Mutations in an antibody Fv modelled against an actinomycete CDGSH-type zinc finger protein

Target sequence: MTDDSAPEANSQTKPTTIKTVDNGPLQIKGAAQLVDHDGNSYDTGKTIFLCRCGESRNKPFCDGSHAKVGFVAGQRAAAAEQAQDA

Starting Fv: VH: QVQLQESGPGLVKPSETLSLTCTVSGGSLEYDEWSWIRQPPGKGLEWIGYIYLEAIKNYNPSLKSRVTISVDTAKNQFSLNLNSVTAADTAVYYCARGGSIKTPSGRTFYIIDVWGQGTPVTVSS VL: DIVMTQSPLSLPVTPGEPASMSCRSSQSVVNRYGYNLLDWYLQKPGQSPQLLIYLASNRFSGVSDRFSGSGSGTNFTLKISRVEAEDVGVYYCMQNLDFPYTFGPGTKVDIK

The predicted pose of the binder on its target:
């Protein structure tokens, strides 16, 4: 008996990822809509790079300013689980 | 250890596009600032621009209308295209890495710390 | 653009003697946290540049302790305590506080 009735597992949508780049931006890959306070959409590329350091001259987008201020953010998900939720 | 090697034609005709490739070995392109810098014969250094995270680009405003820096992650290479060249674009072209350096206080800065060998380019008819 | 100047442009030296050169910027290269975003490079004859000093005063890994950098704001100095033959070349300062990154015109150190 050939299993032609396999579930629709072959139909895949890649999850959108948000990566915390060490000492740098948030990197968003996948389908995402970036909106301002009023809900208006930004023009973005396929990958979105958002400022974490607060120093970008083109907020909310990363412009490389973190490299000039000595920004440090190297946390890992396991350490964040230890933080404040207990 | 990271090493950089430029490649491309040494002679380009005026009005054409200069295309150079930098091959990176001993490291990943993923997280550093990947720069192009040039040096006209007998003269000083001029920063052209960099690419970071394959997409974040900062170009020298004097060249911005003519410059594209791009990445090919499959080949571990990044490239320079300079359009509409003239004799003033004759130079040795260097690729370089802005690598992450931690200060004693624990701050992290990106500093140009590795340079390629340089490739001479002449713009002539 | 932040304009970088260097003096002297030519610095003849005798081996074993100290050498000193300066770099000035047209505006402060200090970021809001007090770091001077000023680096020094040496380009030996026929070679690509190499990093000597970063953030005005920090020696890069493997650089001889004969080299020292100092200064802040708009005025910077590179010193060589005892010049050796391999120190011949052109010394460039560079600011990376603001785009475009800019180099000084260089100080050429020659044995004489």
């Amino acid at each position: 008996m050939t299993d032609d009735s396999a579930p629709e597992a072959n139909s895949q949508t890649k999850p959108t990822t948000i990566k915390t780049v060490d000492n740098g931006p948030l990197q968003i890959k996948g389908a995402a809509q970036l909106v301002d306070h009023d809900g208006n959409s930004y023009d973005t590329g396929k990958t979105i790079f958002l400022c974490r350091c607060g120093e970008s001259r083109n907020k909310p987008f990363c412009d490389g300013s973190h490299a000039k201020v000595g920004f440090v953010a190297g946390q890992r998900a396991a350490a964040a689980e230890q933080a404040q939720d207990a | 250890q990271v090493q950089l090697q430029e490649s491309g034609p040494g002679l380009v005709k005026p009005s054409e596009t200069l295309s150079l490739t930098c091959t990176v070995s001993g490291g990943s392109l993923e997280y550093d600032e990947w720069s192009w810098i040039r040096q006209p014969p007998g003269k000083g250094l001029e920063w052209i621009g960099y690419i970071y995270l394959e997409a974040i680009k900062n170009y020298n405003p004097s060249l911005k209308s003519r410059v594209t820096i791009s990445v090919d992650t499959a080949k571990n290479q990044f490239s320079l295209n300079l359009n509409s060249v003239t004799a003033a674009d004759t130079a040795v072209y260097y690729c370089a890495r802005g690598g992450s350096i931690k200060t004693p206080s624990g701050r992290t800065f990106y500093i140009i710390d590795v340079w390629g060998q340089g490739t001479p380019v002449t713009v002539s008819s | 653009d932040i304009v970088m100047t260097q003096s002297p442009l030519s610095l003849p030296v005798t081996p074993g003697e100290p050498a000193s050169m300066s770099c000035r910027s047209s505006q402060s290269v200090v970021n809001r946290y007090g770091y001077n975003l000023l680096d020094w490079y040496l380009q030996k004859p026929g070679q690509s540049p190499q990093l000597l000093i970063y953030l005005a005063s920090n020696r890069f890994s493997g650089v001889s302790d004969r080299f020292s950098g100092s200064g802040s704001g708009t005025n910077f100095t590179l010193k060589i305590s005892r010049v050796e033959a391999e120190d011949v070349g052109v010394y460039y300062c560079m600011q990376n506080l603001d785009f475009p990154y800019t180099f000084g015109p260089g100080t050429k150190v020659d044995i004489k």

The site on the zinc finger protein comprised strand residues including K19, V21, P25 and F49, a short helix from H66 to V69, and neighbouring loops. Heavy-chain CDR-H1 and CDR-H2 covered the strand residues, CDR-H3 lay along target A67 to G70, and the light chain surrounded target K68 and formed salt bridges with target E55 and R57.

All structures and binding effects reported here were predicted by computation, and none is an experimental finding. Residues were numbered sequentially along each chain. Each trial was compared with the baseline, the best design up to that point.

Trial 1. Heavy-chain Y52T, L53W and G106M together ranked far lower, and the baseline was kept. In CDR-H2, Y52 had rested against target P25 and H66 and hydrogen-bonded to H66, while L53 had covered target V21, P25 and F49. G106 in CDR-H3 had only grazed target V72. The mutant could not be placed reliably, so its contacts were unknown. Losing the tyrosine ring or crowding the leucine's hydrophobic patch may have contributed, but the mutations were not separated.

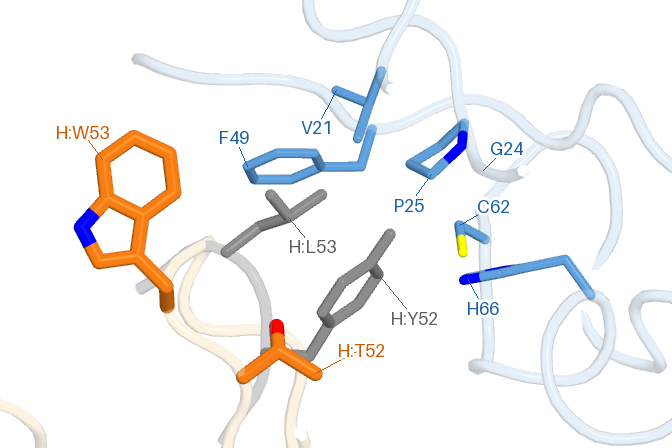
Heavy-chain Y52T and L53W near target V21, P25, F49 and H66, with old side chains in gray, new ones in orange and target residues in blue. These views use one predicted model apiece and draw its polar contacts as dashes; the text counts only contacts that most of the models share.

Trial 2. Light-chain N96D in CDR-L3 left predicted affinity essentially unchanged and was not adopted. Asparagine and aspartate both made only marginal contact with target K68. The added negative charge formed no salt bridge with the lysine, which may explain why it brought no benefit.

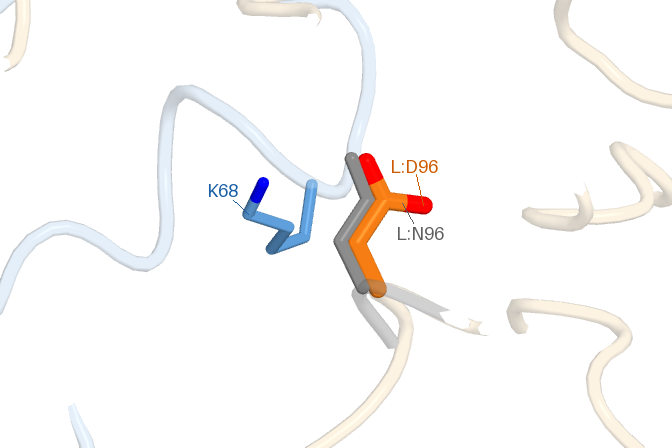
Light-chain N96D beside target K68.

Trial 3. With heavy-chain I56F and T103V and light-chain N96Y, predicted affinity increased, and this design became the baseline. In CDR-H2, F56 kept the isoleucine's contacts with target F49, C62 and D63 and extended to G64, as a broader ring might. Heavy-chain position 103 in CDR-H3 had no lasting target contact before or after. Light-chain Y96 gained a hydrogen bond to target K68 through its backbone, and light-chain Y101 also bonded to that residue. Heavy-chain N58 and R107 lost hydrogen bonds to the backbone of target D63 and G70, respectively, and heavy-chain T108 loosened from target N23. No single mutation could be credited.

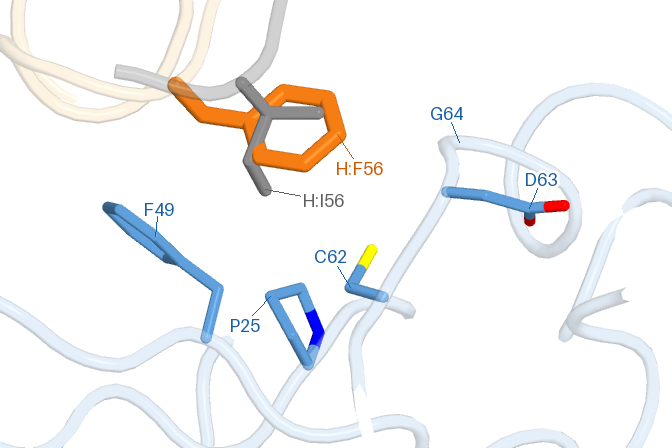
Heavy-chain I56F with target P25, F49, C62, D63 and G64.

Trial 4. Light-chain Y101H in CDR-L3 ranked higher and was carried forward. The tyrosine had both leaned against target K68 and hydrogen-bonded to it, whereas the smaller histidine kept only the hydrogen bond. Elsewhere, heavy-chain E54 gained a salt bridge with target K29, and light-chain Y33 lost its hydrogen bond to target E55. The benefit may have come from a small adjustment of the whole Fv, since the local contacts alone did not explain it.

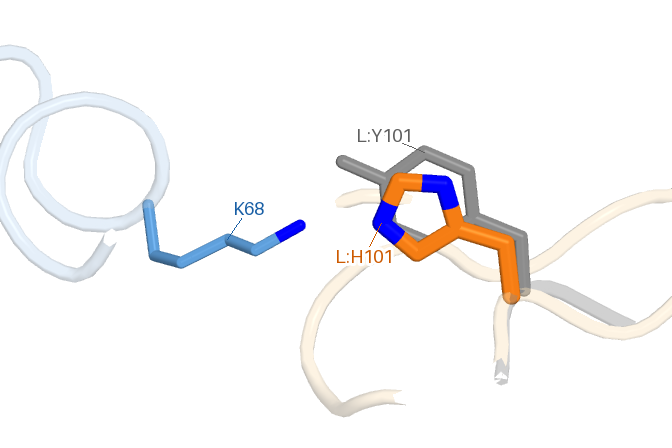
Light-chain Y101H next to target K68.

Trial 5. Combining heavy-chain F56I and K57T with light-chain L97F decreased predicted affinity, so the baseline stood. Returning to isoleucine removed the contact with target G64. Neighbouring heavy-chain position 57 stayed clear of the target, and light-chain position 97 in CDR-L3 only brushed target K68 with either side chain. Heavy-chain Y52 and N58 recovered their hydrogen bonds to target H66 and D63, but the heavy-chain E54 salt bridge was lost and light-chain R32 no longer lay closely against target E55.

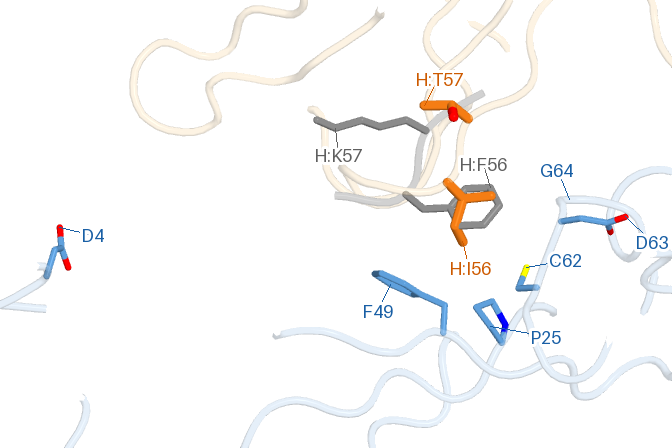
Heavy-chain F56I and K57T with target residues including P25, F49, C62, D63 and G64.

Trial 6. Light-chain L97F alone ranked level with the baseline and was not retained. Like leucine, the phenylalanine remained at the fringe of target K68, so its larger surface apparently went unused. This pointed to the heavy-chain mutations as the likelier cause of the decrease in trial 5. F56I was the more plausible of them because that position contacted the target, although it was not isolated.

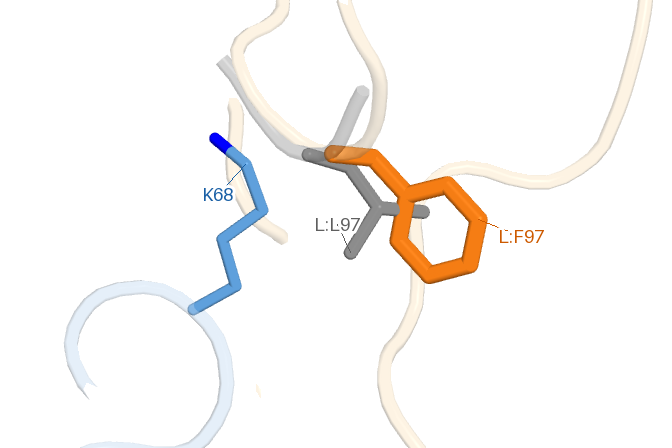
Light-chain L97F near target K68.

Trial 7. Heavy-chain A55G and Y110L, together with light-chain L37I, ranked lower and were set aside. Removing the methyl group at position 55 in CDR-H2 left little contact with target F49. In CDR-H3, L110 still met target A67, as the tyrosine had, while in CDR-L1 the isoleucine largely lost the leucine's contact with target K68. Heavy-chain Y52, L53 and T108 gained hydrogen bonds to target H66, Q27 and G70, respectively. These apparently did not offset the reduced nonpolar contact.

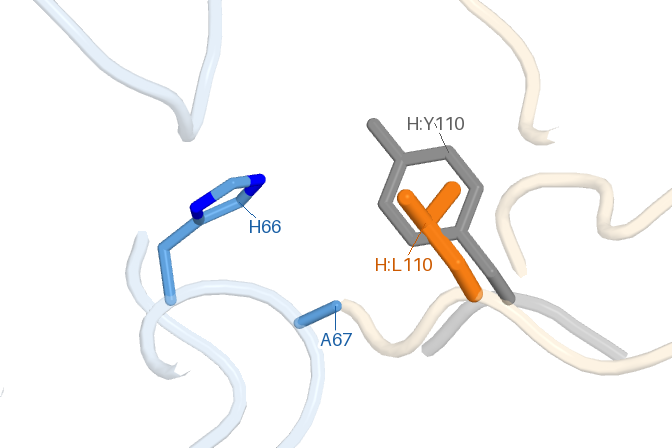
Heavy-chain Y110L beside target H66 and A67.

Trial 8. Predicted affinity decreased when heavy-chain A55V was combined with light-chain F99Y and H101Y, and none was kept. V55 reached target T47 as well as F49. In CDR-L3, Y99 lay against target K68 much as phenylalanine had, and Y101 regained its close contact with that lysine. Heavy-chain F109 also met K68, and heavy-chain T108 formed a backbone hydrogen bond with target G70. The light-chain Y33 hydrogen bond returned and the heavy-chain E54 salt bridge disappeared, reversing the exchange in trial 4. H101Y therefore probably contributed to the decrease.

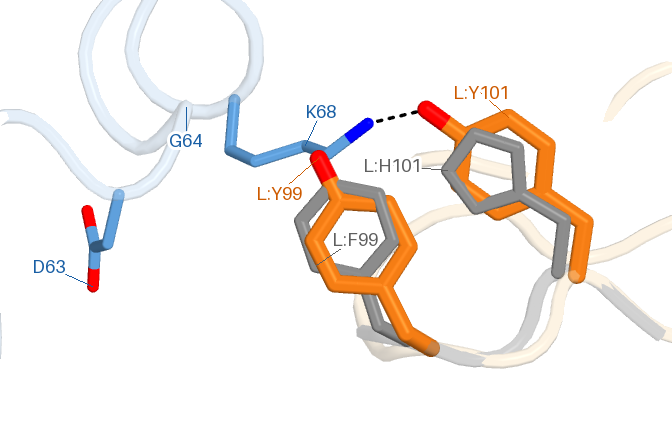
Light-chain F99Y and H101Y with target D63, G64 and K68.

Trial 9. Heavy-chain N58H in CDR-H2 made no appreciable difference to the ranking, and the baseline remained. The asparagine had been only loosely in touch with target D63, whereas histidine hydrogen-bonded to its backbone. At the same time, light-chain D98 lost its salt bridge with target R57. The gain and the loss may have cancelled.

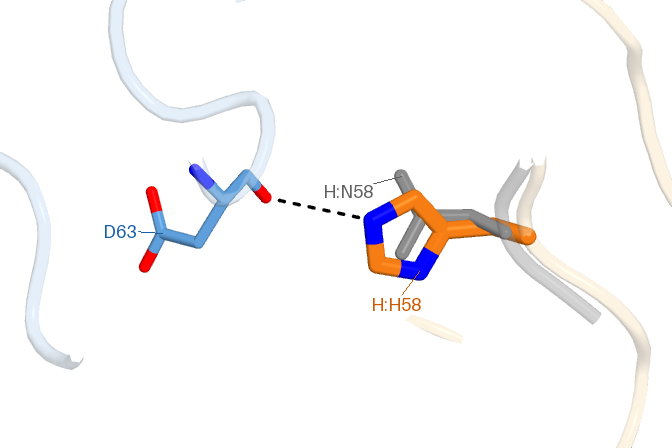
Heavy-chain N58H beside target D63.

Trial 10. Heavy-chain T108P in CDR-H3 increased predicted affinity and entered the baseline. Threonine had only skimmed target N23 and G70, but proline sat firmly against both and against F71. Adjacent heavy-chain R107 regained a hydrogen bond to the backbone of target G70. Proline restricts backbone motion and offers a compact nonpolar ring, so it may have held the loop in a shape that suited this surface.

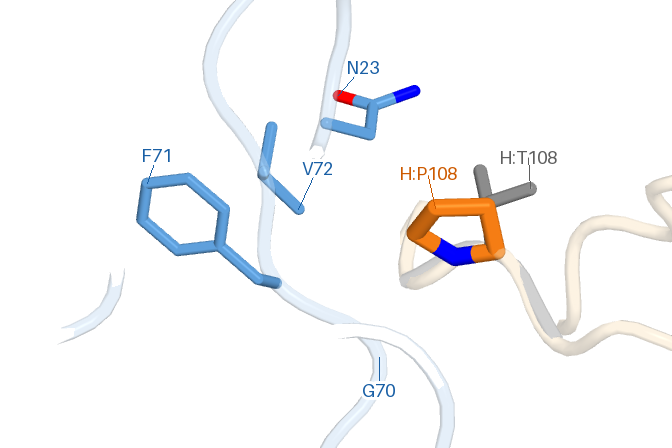
Heavy-chain T108P with target N23, G70, F71 and V72.

Trial 11. Heavy-chain A55G on its own left the ranking effectively unchanged, and alanine was retained. The contact with target F49 again faded, suggesting that the methyl group contributed little. Although the baseline had since changed, this made heavy-chain Y110L, light-chain L37I or both the likelier source of the decrease in trial 7.

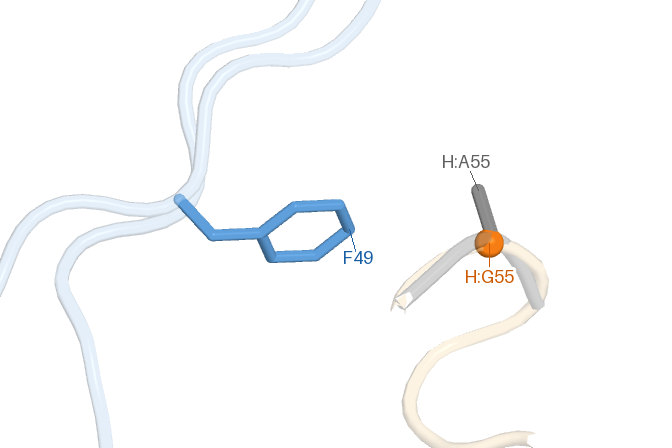
Heavy-chain A55G next to target F49.

Trial 12. For light-chain Y96W in CDR-L3, predicted affinity held steady, and the mutation was not carried forward. Tryptophan preserved the hydrogen bond from its backbone to target K68 and added close contact with that residue. A backbone bond does not require a particular side chain, which may explain the tolerance, but the extra contact brought no evident gain.

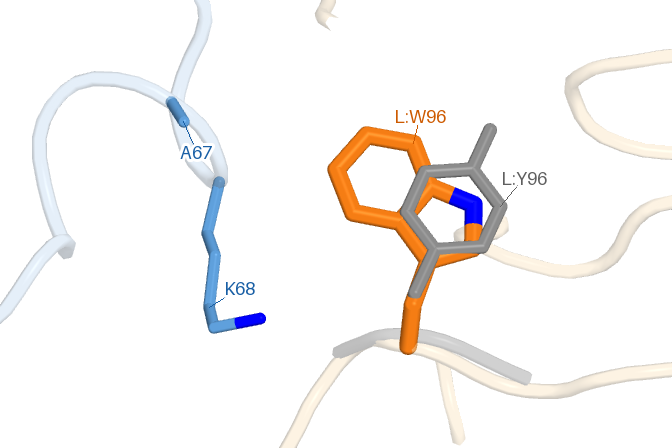
Light-chain Y96W with target A67 and K68.

Trial 13. Heavy-chain A55V alone ranked far lower and was discarded. Valine still touched target F49, but its CDR-H2 neighbours were disturbed: Y52 lost contact with target P25, L53 lost contact with target V21, and E54 lost its salt bridge with target K29. A new contact between heavy-chain R107 and target V72 did not compensate. Since glycine had been tolerated, the branched side chain was probably too bulky and displaced the loop. It may also have contributed to the decrease in trial 8.

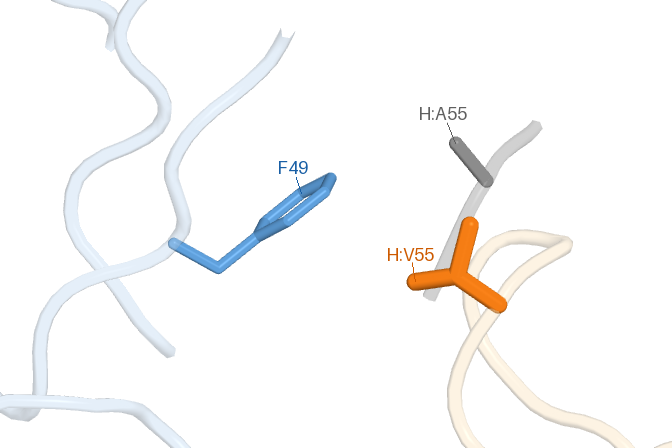
Heavy-chain A55V next to target F49.

Trial 14. Heavy-chain G106V, P108V and F109L, all in CDR-H3, sharply decreased predicted affinity, leaving the baseline in place. Beforehand, G106 had grazed target V72, P108 had rested on target N23, G70 and F71, and F109 had covered target V69 and G70. No dependable model of the mutant complex emerged. Replacing both a glycine and a proline could have reshaped the loop. Trial 1 had also replaced G106 and ended similarly, but neither trial isolated that position.

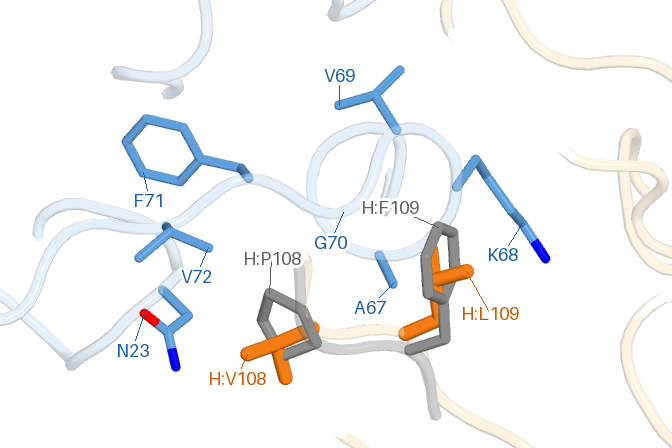
Heavy-chain P108V and F109L with target N23 and the stretch from A67 to V72.

Trial 15. Heavy-chain F109M ranked lower, so phenylalanine stayed in CDR-H3. Its firm contact with target V69 and G70 gave way to weak methionine contacts spread from target A67 to G70, and the heavy-chain E54 salt bridge was lost. A flat, rigid ring probably fitted the end of the target helix better than a flexible chain did.

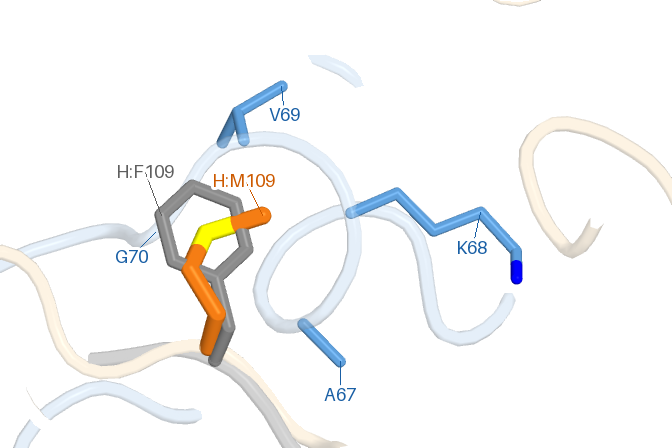
Heavy-chain F109M with target A67, K68, V69 and G70.

Trial 16. Predicted affinity decreased with heavy-chain R107T in CDR-H3, which was not adopted. Arginine had hydrogen-bonded to the backbone of target V69 and G70. Threonine stayed against G70 but lost those bonds, and a new contact between heavy-chain P108 and target V72 did not make up for them. Backbone carbonyls at the end of a helix are good acceptors, and the short threonine probably could not reach them.

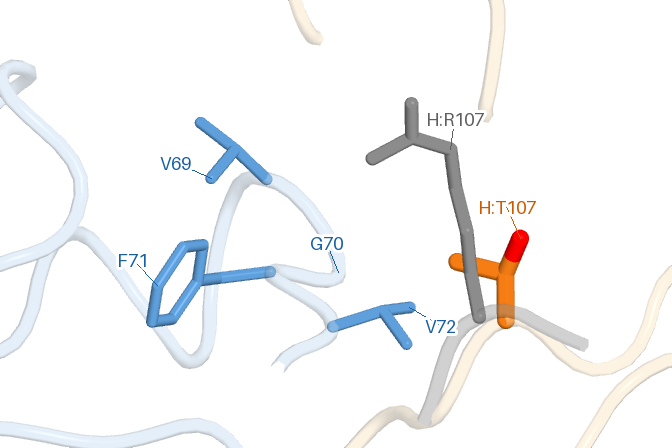
Heavy-chain R107T with target V69, G70, F71 and V72.

The best design overall was the one from trial 10, carrying heavy-chain I56F, T103V and T108P and light-chain N96Y and Y101H. It ranked far higher than the starting Fv, and its interface was predicted with confidence.

Final Fv: VH: QVQLQESGPGLVKPSETLSLTCTVSGGSLEYDEWSWIRQPPGKGLEWIGYIYLEAFKNYNPSLKSRVTISVDTAKNQFSLNLNSVTAADTAVYYCARGGSIKVPSGRPFYIIDVWGQGTPVTVSS VL: DIVMTQSPLSLPVTPGEPASMSCRSSQSVVNRYGYNLLDWYLQKPGQSPQLLIYLASNRFSGVSDRFSGSGSGTNFTLKISRVEAEDVGVYYCMQYLDFPHTFGPGTKVDIK

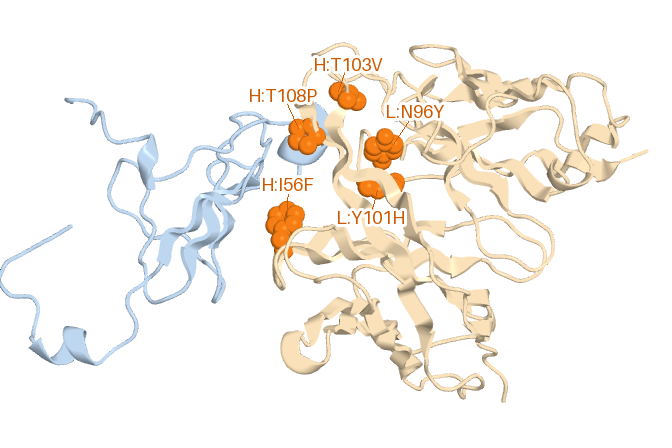
The whole final complex, with the target in pale blue, the Fv in pale orange and side chains that differ from the start as orange spheres.

For this target, the predictions favored close nonpolar contact over V21, P25 and F49, supplied by heavy-chain Y31, Y52, L53 and F56 and flanked by acidic heavy-chain E30 and E54 facing target K19 and K29. Heavy-chain position 55 needed to stay small, as alanine or glycine. Along target V69 to F71, the clearest preferences were for a long hydrogen-bond donor at heavy-chain R107, a rigid ring at P108 and an aromatic side chain at F109.

On the light chain, the favored design enclosed target K68 with nonpolar L37 and F99 and with hydrogen bonds from N31, the Y96 backbone and H101, where histidine ranked higher than tyrosine. Light-chain R32 and D98 complemented the charges of target E55 and R57. Larger rings at light-chain positions 96 and 97 offered no further predicted gain. The predictions argued against valine at heavy-chain position 55, threonine at 107 and methionine at 109, and, less certainly, against the combinations that replaced heavy-chain G106 along with residues in close contact with the target.